# Mutations in a nanobody designed against endoribonuclease HigB

Target sequence, HigB: MIKSFRSRALKRFWGKGDASGLRPDWVKKITRQLDLLDQAVRPEDMDVVSYGFHALTGDRAGRFSVTVSRNWRLTFGFDGPDAVDVDVEDYHGS

Starting nanobody (VHH) sequence: QVQLQESGGGLVQPGGSLRLSCAASGFTFGDSKSSWVRQAPGEGREWVSSIGPVNDSTYYADSVKGRFTIARDNVKNTLYLLMDSLKSDDTAVYYCARRERVYFGYFTSWGQGTQVTVSS

The site on HigB comprised helical residues Trp14, Asp35, Leu36, Asp38, Gln39, Glu44 and Asp45, loop residues Met1, Ala40, Val41, Arg42, Asp47, Gly80 and Pro81, and strand residue Asp82. Numbering is sequential along each chain and follows no antibody scheme.

Structures and outcomes alike came from computation, with no assay behind them. Each variant was made from, and compared with, the working design, meaning the best design up to that point.

## Tyr106Lys

Binder Tyr106, in CDR3, lay against target Trp14 and Asp38 and hydrogen-bonded to Asp35. The binder was modified through Tyr106Lys, and its predicted affinity rose.

Lysine kept the Trp14 contact and formed a salt bridge with Asp35, while binder Arg99 and Arg101 gained contacts with target Gln39. A positive charge probably suited this acidic helix. The mutation was carried forward.

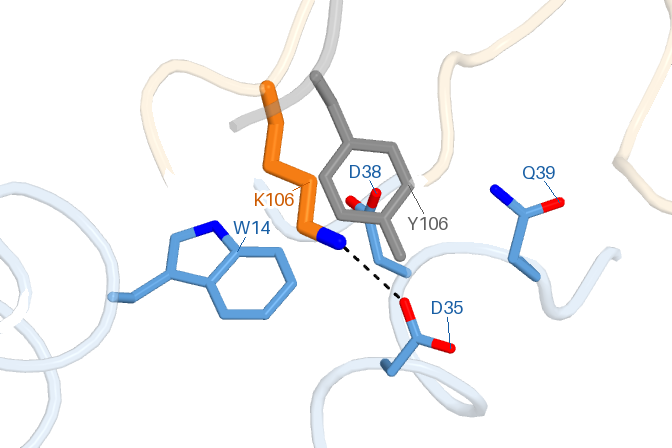
Tyr106Lys with target Trp14, Asp35, Asp38 and Gln39, showing the old side chain in gray, the new in orange and target residues in blue. Here and below, any dashes link polar atoms that lie close in one sampled model; the text counts only contacts that most of the models share.

## Asn55Arg

Binder Asn55, in CDR2, had no lasting contact with HigB. In the Asn55Arg variant, predicted recognition of the target was improved over the working design.

Arginine hydrogen-bonded to the backbone of target Glu44, its length apparently spanning a gap that asparagine could not. It joined Lys106 in the working design.

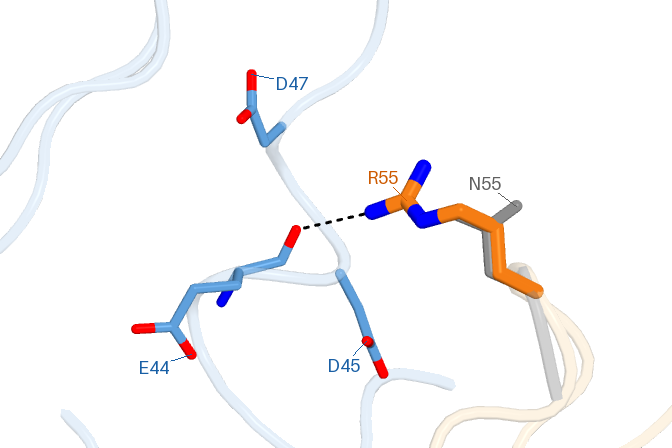
Asn55Arg with target Glu44, Asp45 and Asp47.

## Ser57Arg

Binder Ser57, in CDR2, hydrogen-bonded to target Arg42 and Asp45. The computed effect of Ser57Arg on binding was unfavorable.

Arginine lost both bonds and only grazed Asp45, and binder Arg55 lost its bond to target Glu44. A long cation beside Arg42 may have crowded or repelled the loop. Serine was retained.

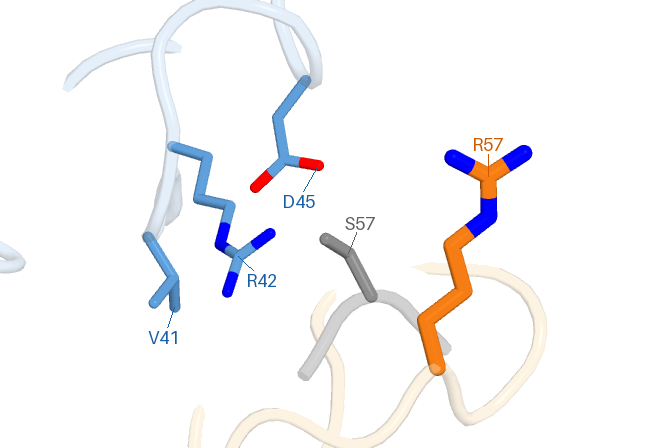
Ser57Arg with target Val41, Arg42 and Asp45.

## Val54Lys

Binder Val54, in CDR2, rested against target Leu36 and Asp45. The Val54Lys mutant was expected to bind less avidly than the working design.

Lysine found no stable partner, and the bonds from binder Arg55 to target Glu44 and binder Ser57 to target Arg42 disappeared. Nonpolar packing seemed more useful here than charge, despite the nearby acids. Valine stayed.

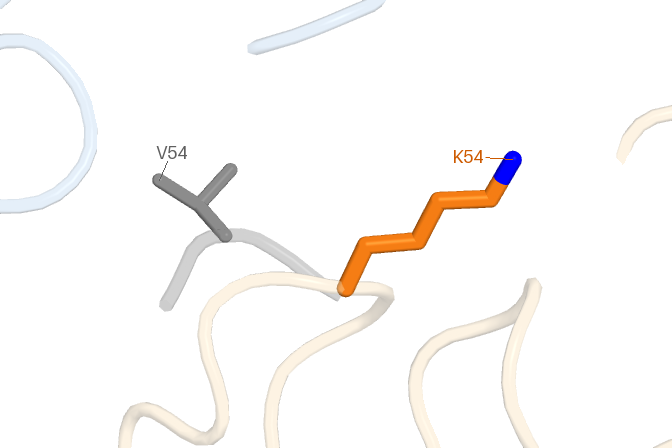
Val54Lys, with the old binder laid onto the new pose and no target residue close enough to draw.

## Ile51Tyr

Binder Ile51, in CDR2, only brushed target Val41. Following Ile51Tyr, the nanobody was predicted to bind about as strongly as before.

Tyrosine was equally peripheral, which probably explained the tolerance. Binder Arg55 gained a bond to the backbone of target Asp47, while binder Tyr59 lost contact with target Pro81. The mutation was not adopted.

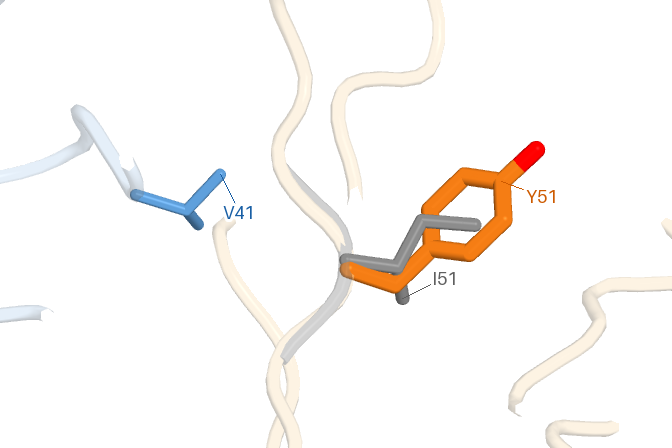
Ile51Tyr with target Val41.

## Lys33Ser

Binder Lys33, in CDR1, lay across target Gln39 and Val41. It hydrogen-bonded to the Ala40 backbone and, through its own backbone, to Gln39. When Lys33Ser was introduced into the working design, modelled binding declined sharply.

The nanobody could not be placed reliably, so its new contacts were unknown. Serine was presumably too short to replace lysine's packing and reach, and it was discarded.

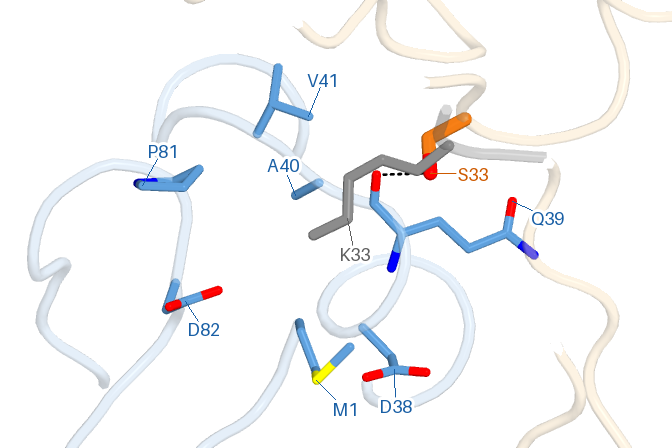
Lys33Ser with nearby target residues, including Gln39, Ala40 and Val41.

## Lys33Leu

Leucine offered a larger, nonpolar replacement for the same lysine beside target Gln39, Ala40 and Val41. With the binder modified through Lys33Leu, predicted affinity fell steeply.

No dependable pose emerged. Leucine's side chain cannot donate a hydrogen bond, so the result suggested that hydrophobic bulk alone was insufficient. Lysine remained.

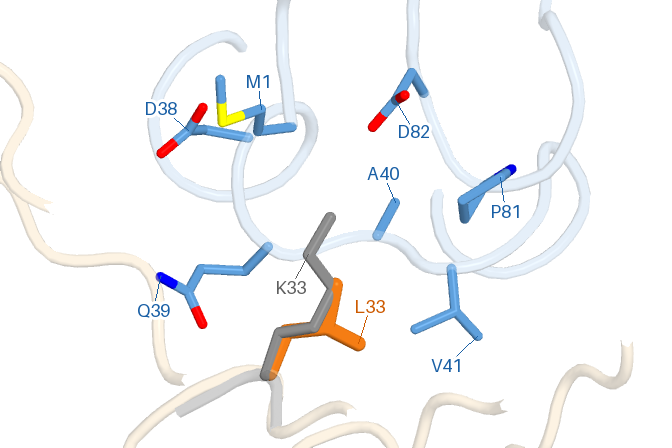
Lys33Leu laid onto the earlier design's pose, with target residues including Gln39, Ala40 and Val41.

## Lys33Ala

Alanine cut the side chain that had reached target Ala40 down to a methyl group. In the Lys33Ala variant, computed recognition was far poorer than in the working design.

The pose was again uncertain, and lysine was kept. Together, the three substitutions suggested a need for its length, its charged tip or both.

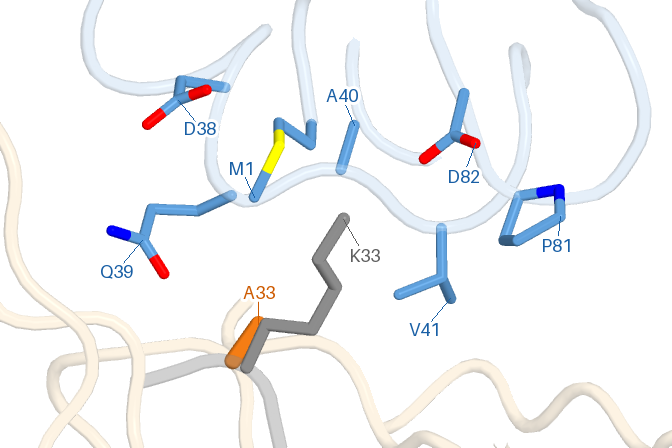
Lys33Ala with target residues including Asp38, Gln39, Ala40 and Val41.

## Ser57His

Histidine replaced the binder serine that bonded to target Arg42 and Asp45. The predicted effect of Ser57His on binding was strongly unfavorable.

Histidine preserved both bonds and added packing against Arg42, but binder Arg55 lost its bond to target Glu44. As with arginine at position 57, extra bulk may have shifted the loop, although the contacts did not explain so large a decline. Serine stayed.

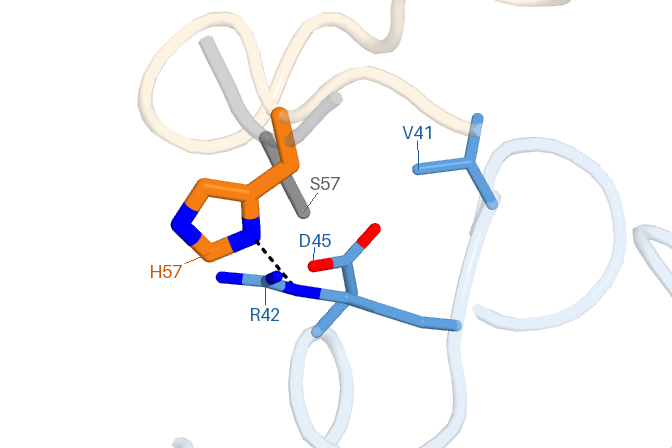
Ser57His with target Val41, Arg42 and Asp45.

## Glu100Leu

Binder Glu100, in CDR3, made only glancing contact with target Asp38 and Gln39. The Glu100Leu mutant was expected to bind much as the working design did.

Leucine made no persistent contact, and binder Ser57 lost its bond to target Arg42. The side chain at position 100 apparently contributed little, and the mutation was set aside.

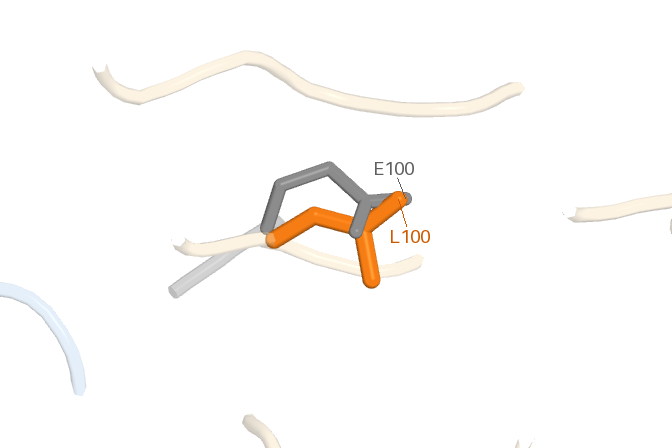
Glu100Leu, with no target residue near enough to draw.

## Arg99His

Binder Arg99, in CDR3, pressed against target Met1 and Asp38, formed a salt bridge with Asp38 and bonded through its backbone to Gln39. Following Arg99His, the nanobody was predicted to bind much more weakly.

Histidine kept the Met1 and Gln39 contacts but lost Asp38, and binder Lys106 no longer packed against target Trp14. The shorter, mostly neutral side chain probably could not engage the aspartate. Arginine was retained.

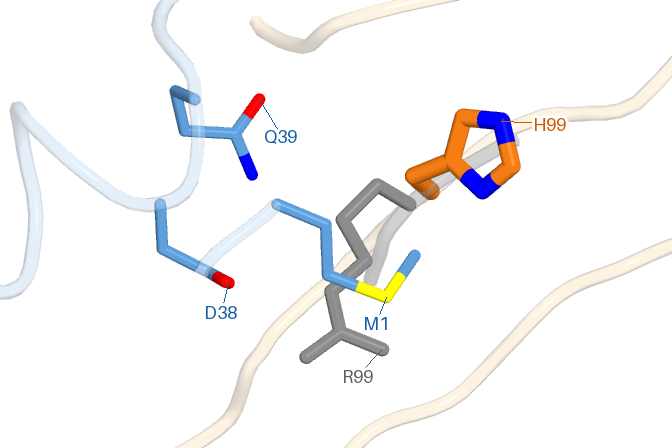
Arg99His with target Met1, Asp38 and Gln39.

## Arg55Phe

Binder Arg55 hydrogen-bonded to the backbone of target Glu44. When Arg55Phe was introduced into the working design, computed binding declined.

Phenylalanine leaned on target Asp45 but had no side-chain donor for Glu44, and binder Ser57 lost its bond to target Arg42. Together with Asn55Arg, this pointed to a preference for a long hydrogen-bond donor. Arginine stayed.

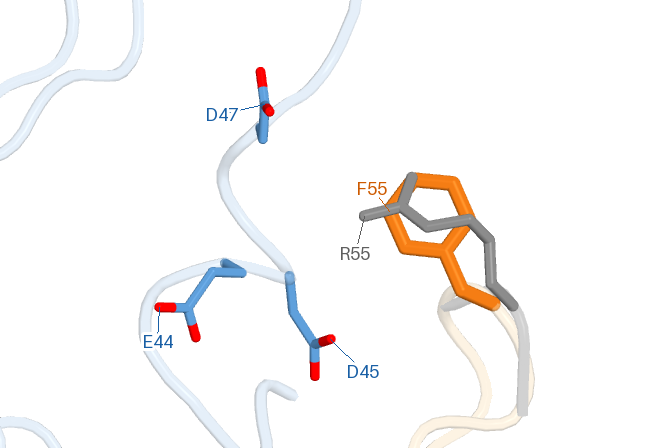
Arg55Phe with target Glu44, Asp45 and Asp47.

## Tyr59Thr

Binder Tyr59, in CDR2, covered target Val41, Gly80 and Pro81. The binder was altered through Tyr59Thr, and its predicted affinity rose.

Threonine still touched Val41 and Pro81, and binder Lys33 gained a bond to the Pro81 backbone. Binder Ser57 exchanged its bond to target Arg42 for packing. The smaller side chain may have let the target loop settle closer to Lys33. The mutation was carried forward.

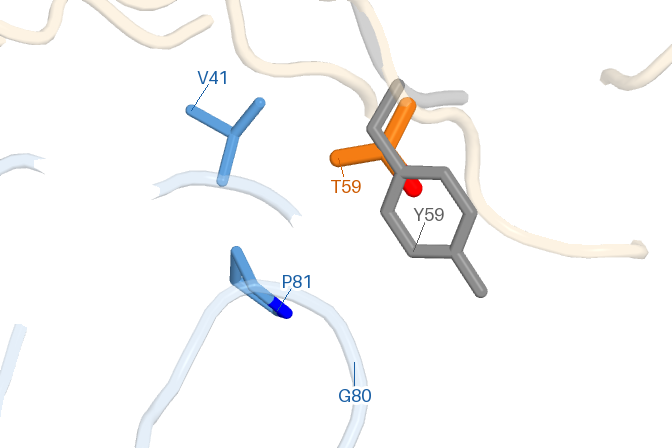
Tyr59Thr with target Val41, Gly80 and Pro81.

## Arg99Tyr

In the updated working design, binder Arg99 touched target Met1, paired with Asp38 and bonded through its backbone to Gln39. In the Arg99Tyr variant, predicted recognition was about equal to that of the working design.

Tyrosine packed against Met1 and Asp38 and hydrogen-bonded to Asp38. The binder lost several Gln39 contacts, and its Arg101 replaced Lys106 in packing against target Trp14. Unlike histidine, tyrosine reached Asp38, suggesting that this bond mattered more than charge. The mutation was not adopted.

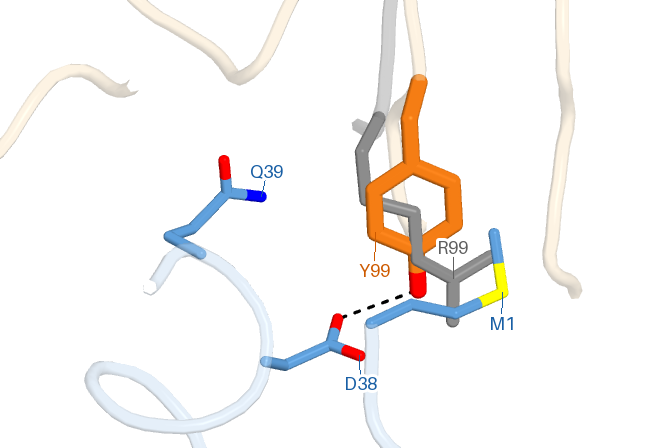
Arg99Tyr with target Met1, Asp38 and Gln39.

## Val54Ile

Binder Val54 now rested on target Asp45 alone. The computed effect of Val54Ile on binding was essentially null.

Isoleucine touched Leu36 as well as Asp45. It preserved the packing that lysine had lost, but the added contact apparently offered little. Valine was kept.

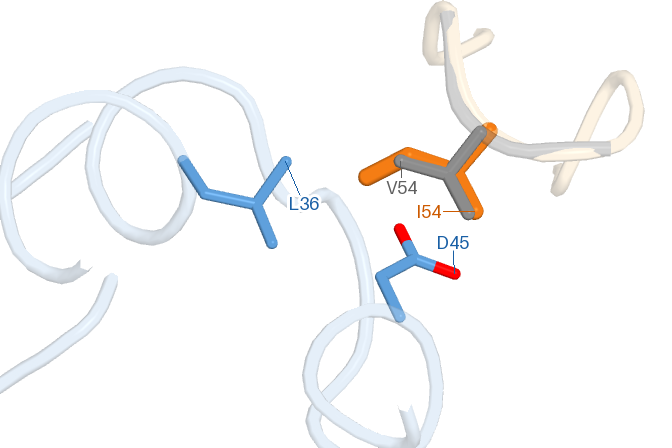
Val54Ile with target Leu36 and Asp45.

## Ser32Glu

Binder Ser32, in CDR1, scarcely reached target Gln39. The Ser32Glu mutant was expected to bind far less avidly than the working design.

No trustworthy pose was obtained, so contacts could not explain the loss. Added bulk beside binder Lys33, or negative charge facing an acidic surface, may have been responsible. Serine was retained.

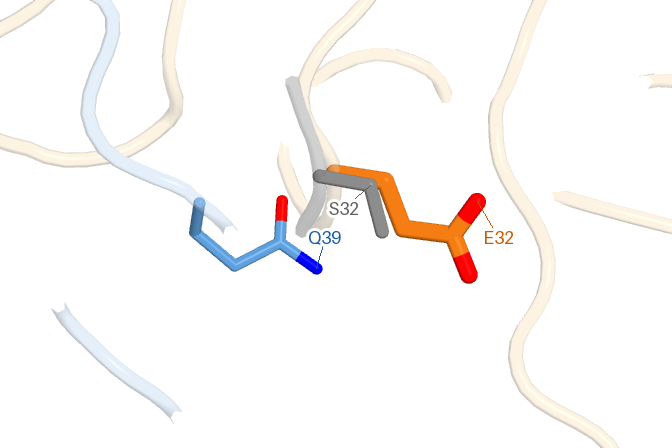
Ser32Glu with target Gln39.

## Asn55Arg, Tyr59Thr and Tyr106Lys together

The best design overall carried these three mutations: QVQLQESGGGLVQPGGSLRLSCAASGFTFGDSKSSWVRQAPGEGREWVSSIGPVRDSTTYADSVKGRFTIARDNVKNTLYLLMDSLKSDDTAVYYCARRERVYFGKFTSWGQGTQVTVSS

Its predicted binding was far better than that of the starting nanobody, and its interface was modelled with moderate confidence. Binder Lys106 now packed against target Trp14 and bonded to its backbone. The earlier salt bridge with Asp35 was absent, leaving that explanation for the gain tentative.

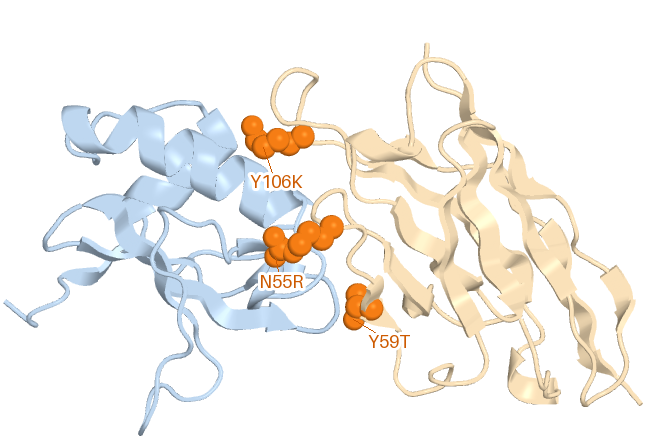
The final complex, with HigB in pale blue, the nanobody in pale orange and side chains that differ from the start as orange spheres.

The predictions favored a binder whose long hydrogen-bond donors reached HigB's backbone and acidic side chains. Binder Lys33, at target Gln39, Ala40, Val41 and Pro81, tolerated none of the replacements tried. Position 99 appeared to need a side chain able to bond to target Asp38, as arginine and tyrosine did. Binder Arg55 and Lys106 extended the interface to target Glu44 and Trp14, respectively.

Elsewhere in the binder, the predictions favored compact residues: valine or isoleucine at 54, serine at 57 and threonine at 59. They argued against glutamate at 32, phenylalanine at 55, histidine at 99 and bulk at 57. Positive charge was not enough in itself, since lysine at 54 and arginine at 57 both lowered predicted affinity for this acidic site.